Side-chain substitutions in a nanobody against an ArsR-type helix-turn-helix domain

The site on this HTH arsR-type domain-containing protein poses a problem of fit: a nanobody must cover largely hydrophobic helical surfaces while accommodating the charged side chains beside them. All structures and changes in binding described here are computed, and none is measured.

Target: MRESQIIFMDIIEQLLAGHRRESVVGSKTRKVFESICSKWPANPLEVASSLDEEGDVKTLSAKYLYHFRKLSESGLIRMKKIGNTYVAWPTDIEKLRMIHHMTREM

Starting nanobody: EVQLVESGGGLVQPGGSLRLSCAASGRTFSIIVMAWFRQAPGQEREFVAGIFWGEGPTLYADSVRGRFTNSRDNSKNTLYLQMNSLRAEDTAVYYCAALSISLAPGSGSLSPIIYWGQGTLVTVSS

The predicted pose of the binder on its target:
Amino acid sequence: MRESQIIFMDIIEQLLAGHRRESVVGSKTRKVFESICSKWPANPLEVASSLDEEGDVKTLSAKYLYHFRKLSESGLIRMKKIGNTYVAWPTDIEKLRMIHHMTREM
Amino acid sequence: EVQLVESGGGLVQPGGSLRLSCAASGRTFSIIVMAWFRQAPGQEREFVAGIFWGEGPTLYADSVRGRFTNSRDNSKNTLYLQMNSLRAEDTAVYYCAALSISLAPGSGSLSPIIYWGQGTLVTVSS
């Protein structure tokens, strides 16, 4: 039963109303974002693995960190340095968009 | 799971103030939005105020804008509602609610879940 979600639906729509997605990202960066949205928190190597990419650890990490930075600049993810790597998760706005999408398709 | 416990309700005169608290426990890292709703006898539950648990704007119902202030203390996992200039029509049971997204057991996919507190009664009367 999704009655509780219906009560929140108007609030969700109002919260999203002022936050248009500013997505000017290439197809690879979009796949990186989708991977983070499927399982967070995630570091660059975990995302590379989820997309079946192999290679030199330092090169691969730098490649995916570039995508993380682009996504963060676009307001799609948050990231935090932990030790010598970063972890990323979707912004609360983007999590709310995922919930809104799920609710409408039910 | 997330558990929500409201407190701070009571009897107050018109024009008075109260501060409600909602203490959240459990998997609070999964919370996206916290909100206050209220329900007066014979009425439907109505939205009062909402706030992103992390970063983001605060949203208020028109009937309370300028009088109520929503805020949070992340170190205590607590949501507050400061209610000023209270009126008789503010009398209601106030509920805290949390919208979260979590992985459903056995599915491997994320599911939205809404948690509700038990409510705290606010009575505004002479």
């Amino acid at each position: 039963m999704r009655e509780s979600q219906i009560i929140f639906m108007d609030i969700i729509e109002q919260l999203l109303a002022g936050h248009r997605r500013e997505s000017v990202v290439g197809s690879k960066t979009r796949k990186v974002f989708e991977s983070i949205c499927s399982k967070w928190p995630a570091n660059p190597l975990e995302v590379a693995s989820s997309l079946d990419e192999e290679g030199d650890v330092k090169t691969l990490s730098a490649k995916y960190l570039y995508h993380f930075r682009k996504l963060s600049e676009s307001g799609l993810i948050r990231m935090k340095k932990i030790g010598n790597t970063y972890v990323a998760w979707p912004t609360d706005i983007e999590k709310l968009r995922m919930i809104h999408h799920m609710t409408r398709e039910m | 799971e997330v558990q929500l416990v409201e407190s701070g309700g009571g009897l107050v005169q018109p024009g008075g103030s109260l501060r409600l608290s909602c203490a959240a426990s459990g998997r609070t890292f999964s919370i996206i939005v916290m909100a206050w709703f209220r329900q007066a006898p014979g009425q439907e539950r109505e939205f009062v105020a909402g706030i992103f648990w992390g970063e983001g704007p605060t949203l208020y119902a028109d009937s309370v804008r300028g009088r109520f202030t929503n805020s949070r203390d992340n170190s205590k996992n607590t949501l507050y509602l400061q209610m000023n200039s209270l009126r008789a029509e503010d009398t209601a049971v106030y509920y805290c609610a949390a919208l979260s997204i979590s992985l459903a057991p056995g599915s491997g996919s994320l599911s939205p879940i809404i948690y509700w507190g038990q409510g705290t009664l606010v009575t505004v009367s002479s």

Numbering is sequential along each chain, with no antibody scheme. Every substitution is in the nanobody, and each candidate is compared with the parent sequence, the best design so far.

1. Valine in place of Leu59, isoleucine in place of Leu99, proline in place of Ser100 and valine in place of Leu110 are together predicted to bind far worse. In the parent, these leucines cover target side chains including Leu15, Phe8 and Trp40, respectively. The candidate has no reliable pose, so the cause remains open.

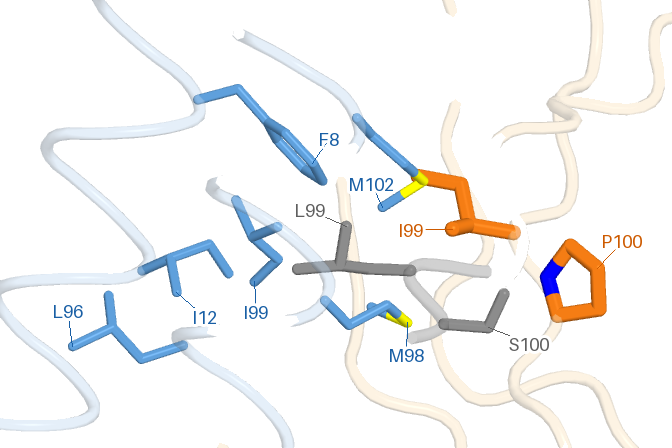
Isoleucine at 99 and proline at 100 near target Phe8, Ile12 and Ile99, with old side chains gray, new ones orange and target residues blue. The close-ups each come from a single predicted structure, whose polar contacts are dashed; a bond that most other predictions lack is treated as absent in the text.

2. With arginine in place of Ala35, methionine in place of Phe52 and phenylalanine in place of Leu59, the prediction falls far behind. No dependable complex emerges. Ala35 lies against target Phe8, where a long, charged arginine may fit poorly, but its effect is not isolated.

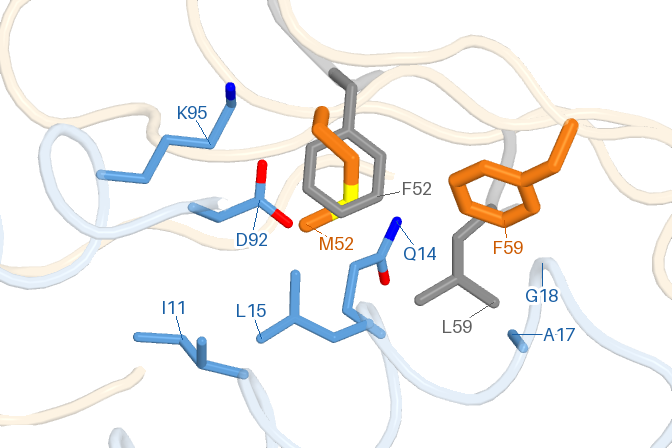
Methionine at 52 and phenylalanine at 59 near target Ile11, Leu15 and Asp92.

3. Tyrosine in place of Phe52, histidine in place of Glu55 and methionine in place of Leu110 score far below the parent. The binding geometry becomes uncertain. Histidine cannot reproduce the salt bridge from Glu55 to target Arg78, and tyrosine adds a hydroxyl near target Leu15, Ile93 and Leu96; either could contribute.

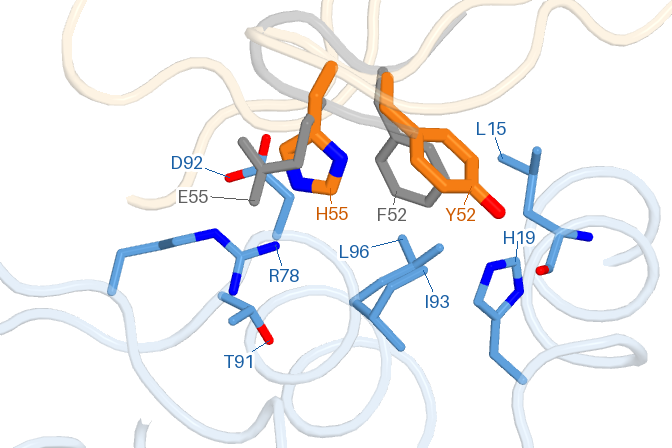
Tyrosine at 52 and histidine at 55, overlaid on the parent pose near target Leu15, Arg78 and Leu96.

4. Leucine in place of Val33, glycine in place of Leu99, methionine in place of Leu110 and glutamate in place of Pro112 are expected to hurt greatly. The model finds no convincing placement. Glycine removes the side chain covering target Phe8, Ile12 and Ile99, while glutamate brings charge toward target Ile99 and Met102. Both are plausible liabilities.

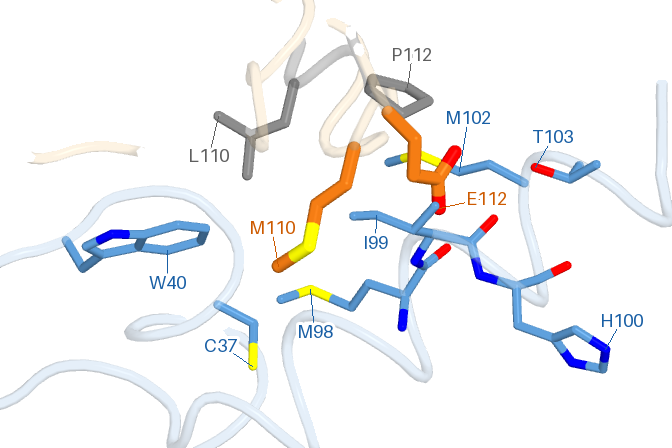
Glutamate at 112 and methionine at 110, overlaid on the parent pose near target Trp40, Ile99 and Met102.

5. The candidate with asparagine in place of Ile32, histidine in place of Phe52, phenylalanine in place of Leu59 and tyrosine in place of Ile101 comes out far behind in the prediction. Its pose is unresolved. Ile32 originally rests against target Asp92 and Lys95, and Ile101 against target Trp40, Lys95 and Ile99. The individual effects cannot be separated.

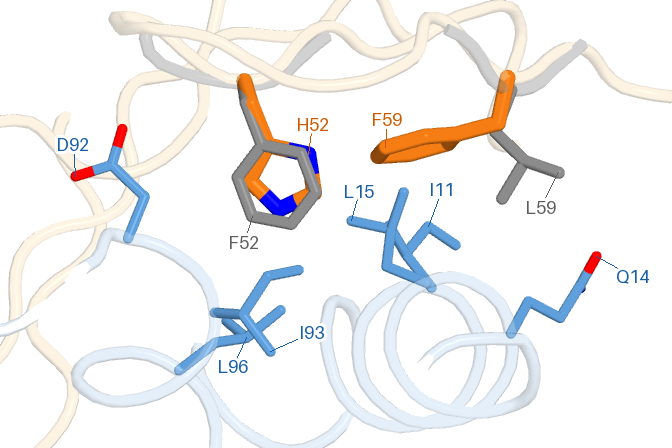
Histidine at 52 and phenylalanine at 59, overlaid on the parent pose near target Gln14, Leu15 and Ile93.

6. Isoleucine in place of Leu99, alone, is predicted to bind worse. This CDR3 residue keeps target Phe8 but exchanges target Ile12 and Ile99 for Ile11. Nanobody Ala35, Phe37 and Ala97 all lose Phe8, although Pro112 gains it. Branching nearer the backbone apparently disturbs the packing around that ring.

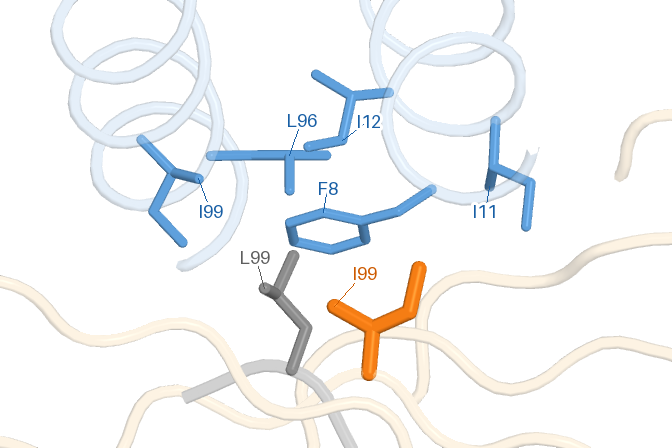
Isoleucine at 99 near target Phe8, Ile11, Ile12 and Ile99.

7. Aspartate in place of Ile32, arginine in place of Pro57 and alanine in place of Ile114 score far below the parent. No trustworthy pose results. Possible costs include repulsion between the new aspartate and target Asp92, and loss of the cover that Ile114 gives target Ser4, Gln5 and Phe8.

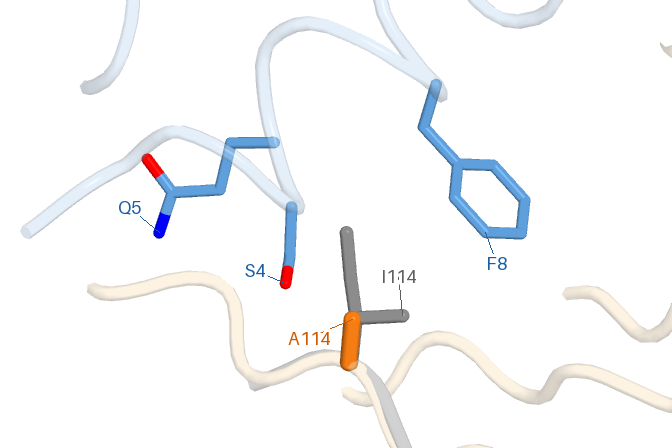
Alanine at 114, overlaid on the parent pose near target Ser4, Gln5 and Phe8.

8. Valine in place of Ile32, aspartate in place of Glu55, arginine in place of Ser109 and tyrosine in place of Pro112 come out ahead in the prediction. Position 112 gives up a backbone hydrogen bond to target Gln5, but its ring adds target Met9 and Thr103 while retaining Ile99 and Met102. Val32 loses target Lys95, Asp55 only grazes target Arg78, and Arg109 finds no consistent partner. Broader packing by tyrosine may explain the gain, though it is not isolated. This candidate becomes the parent sequence.

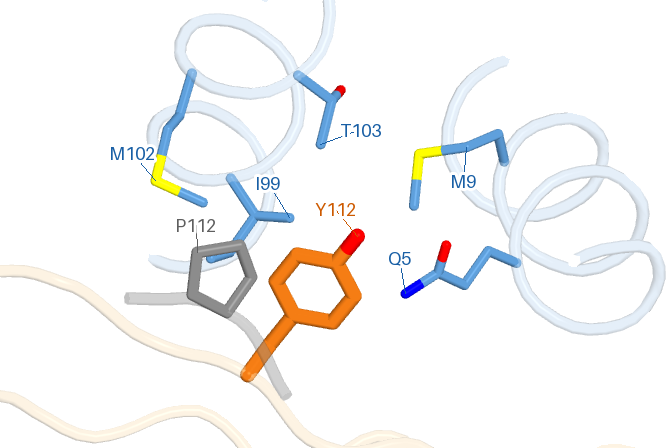
Tyrosine at 112 near target Met9, Ile99, Met102 and Thr103.

9. Proline in place of Val33, leucine in place of Pro57 and glutamine in place of Ser111 are predicted to bind much worse. The complex is poorly defined. Val33 touches target Phe8, Leu15 and Leu96 in the parent, and proline might distort CDR1 at this hydrophobic contact.

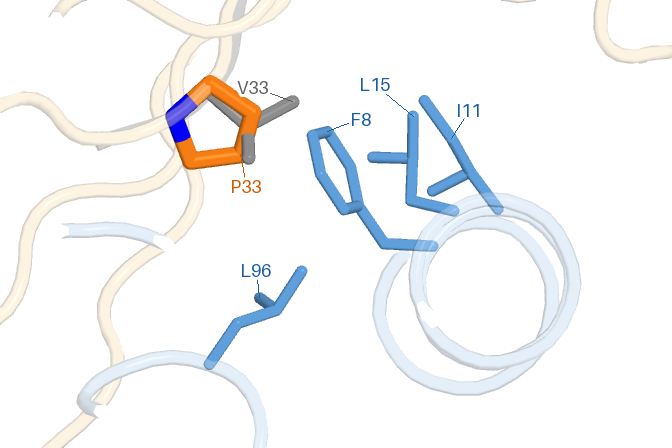
Proline at 33, overlaid on the parent pose near target Phe8, Leu15 and Leu96.

10. Phenylalanine in place of Leu59, by itself, is expected to hurt severely. Leu59 in CDR2 fits against target Gln14 and Leu15, whereas the candidate yields no credible pose. A rigid ring may be too bulky here, and this substitution could account for the losses in candidates 2 and 5.

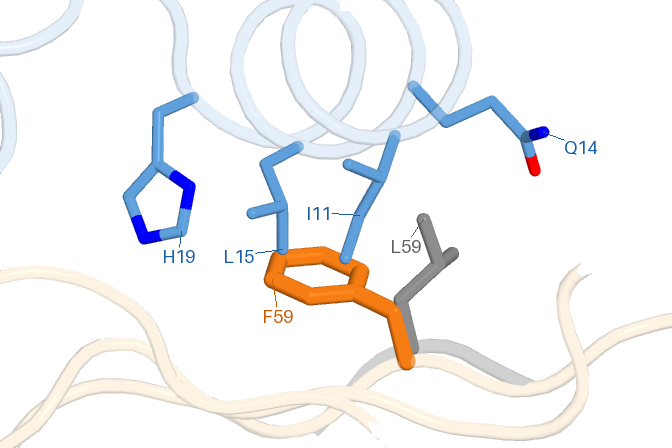
Phenylalanine at 59, overlaid on the parent pose near target Ile11, Gln14 and Leu15.

11. With only histidine in place of Phe52, the candidate scores far below the parent. Its placement is uncertain. Phe52 lies among target Leu15, His19, Asp92, Ile93 and Leu96, and this largely nonpolar setting probably leaves histidine's ring nitrogens poorly satisfied.

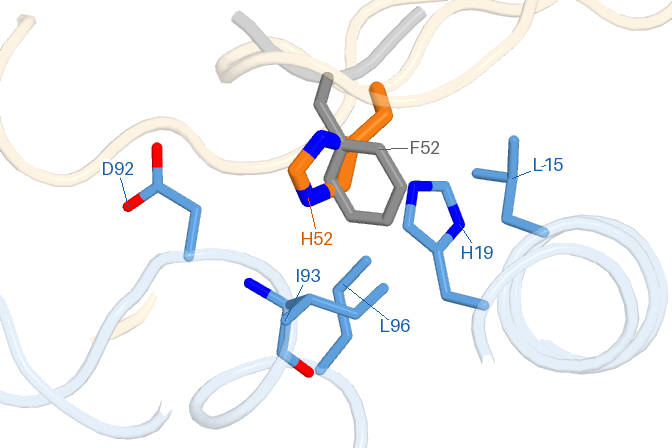
Histidine at 52 near target Leu15, His19, Asp92, Ile93 and Leu96.

12. Tyrosine in place of Leu59 comes out far behind in the prediction. As with phenylalanine, no well-defined pose remains, suggesting that the space beside target Gln14 and Leu15 suits an aromatic ring poorly, with or without a hydroxyl.

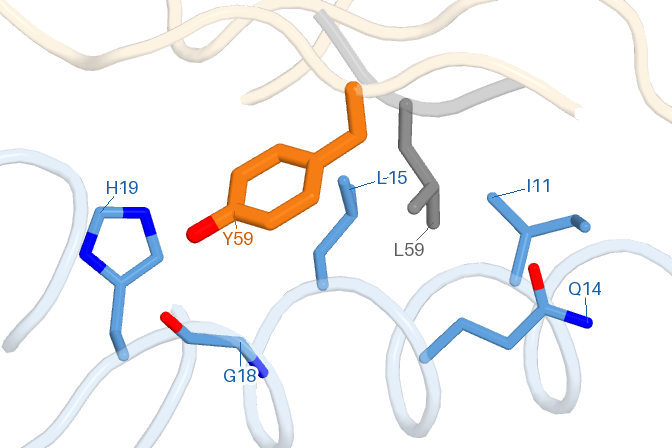
Tyrosine at 59 near target Gln14, Leu15 and His19.

13. Lysine in place of Pro57 is predicted to bind better. Both side chains lie against target His19. Elsewhere, nanobody Val32 regains target Lys95 and Trp116 reaches target Phe8, while Val33 loses target Leu96 and Leu99 loses target Ile12. These mixed shifts do not clearly explain the gain. Lys57 joins the parent sequence.

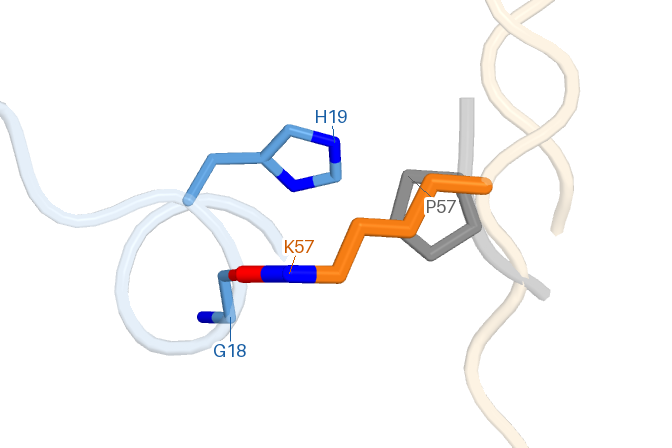
Lysine at 57 near target Gly18 and His19.

14. Leucine in place of Phe52, methionine in place of Leu99 and tryptophan in place of Ser102 score above the parent. Leu52 releases target Leu15 and His19 but contacts Asp92, Ile93 and Leu96. Met99 reaches target Ile12 and Ile99 as well as Phe8, restoring contacts that Leu99 has by now lost, perhaps because its unbranched chain adapts more readily. Trp102, like serine, only brushes target Trp40. No substitution can be credited alone, and all are carried forward.

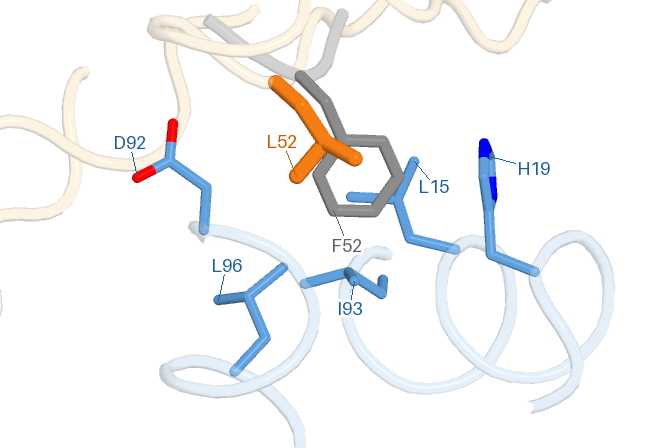
Leucine at 52 near target Leu15, Asp92, Ile93 and Leu96.

15. Valine in place of Tyr112 is expected to hurt. It touches target Gln5 and Ile99 but loses Met9 and Met102, and nanobody Met99 also loses target Ile99. The result suggests that a large side chain is useful for spanning the target methionines.

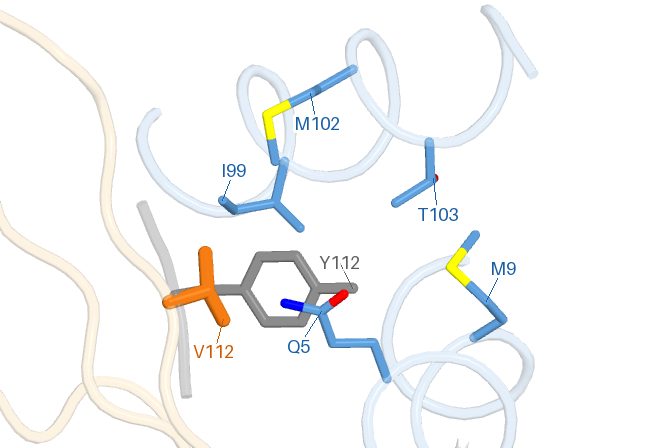
Valine at 112 near target Gln5, Met9, Ile99 and Met102.

16. Tryptophan in place of Val32, serine in place of Ala98 and proline in place of Ile101 are predicted to bind far worse. The pose shifts, with Trp32 meeting target Phe33, Cys37 and Leu76 instead of Asp92 and Leu96. Pro101 retains target Leu96 but loses Lys95 and Ile99, and Ser98 remains marginal to the interface. The new tryptophan contacts apparently do not offset the disruption.

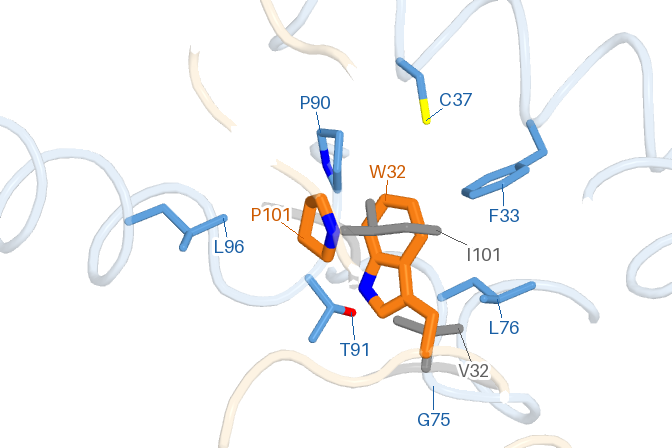
Tryptophan at 32 and proline at 101 near target Phe33, Cys37, Leu76 and Leu96, with the parent overlaid on the new pose.

Candidate 14 is the best overall, with a confidently modelled interface and far better predicted binding than the starting nanobody. It carries Val32, Leu52, Asp55, Lys57, Met99, Trp102, Arg109 and Tyr112.

Final nanobody: EVQLVESGGGLVQPGGSLRLSCAASGRTFSIVVMAWFRQAPGQEREFVAGILWGDGKTLYADSVRGRFTNSRDNSKNTLYLQMNSLRAEDTAVYYCAAMSIWLAPGSGRLSYIIYWGQGTLVTVSS

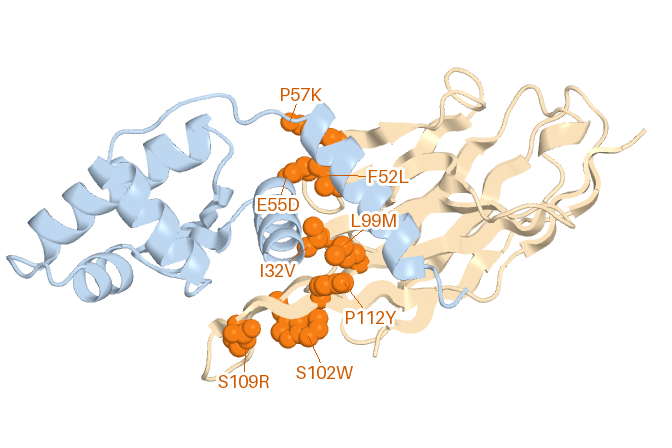
The final complex, with the target pale blue, the nanobody pale orange and side chains that differ from the start as orange spheres.

For this target, the predictions favor closely fitted hydrophobic side chains. Nanobody Val33, Phe37, Ala97, Met99 and Ile114 surround target Phe8, while Ile101, Leu110 and Tyr112 cover target Ile99 and its neighbors. Position 99 accepts methionine or leucine, position 112 favors tyrosine over valine, position 52 suits leucine or phenylalanine, and position 59 does best with leucine.

At the polar edge, the predictions favor lysine over proline at 57. In the final model, nanobody Asp55 forms a salt bridge with target Arg78, although it also lies near the like-charged Asp92, and the Gly54 backbone hydrogen-bonds to both.

The clearest substitutions to avoid are aromatic rings at 59, histidine at 52, isoleucine at 99 and valine at 112. Charge at 35 or 112, proline at 33 or 101, and tryptophan at 32 are also suspect, but are tested only in combination.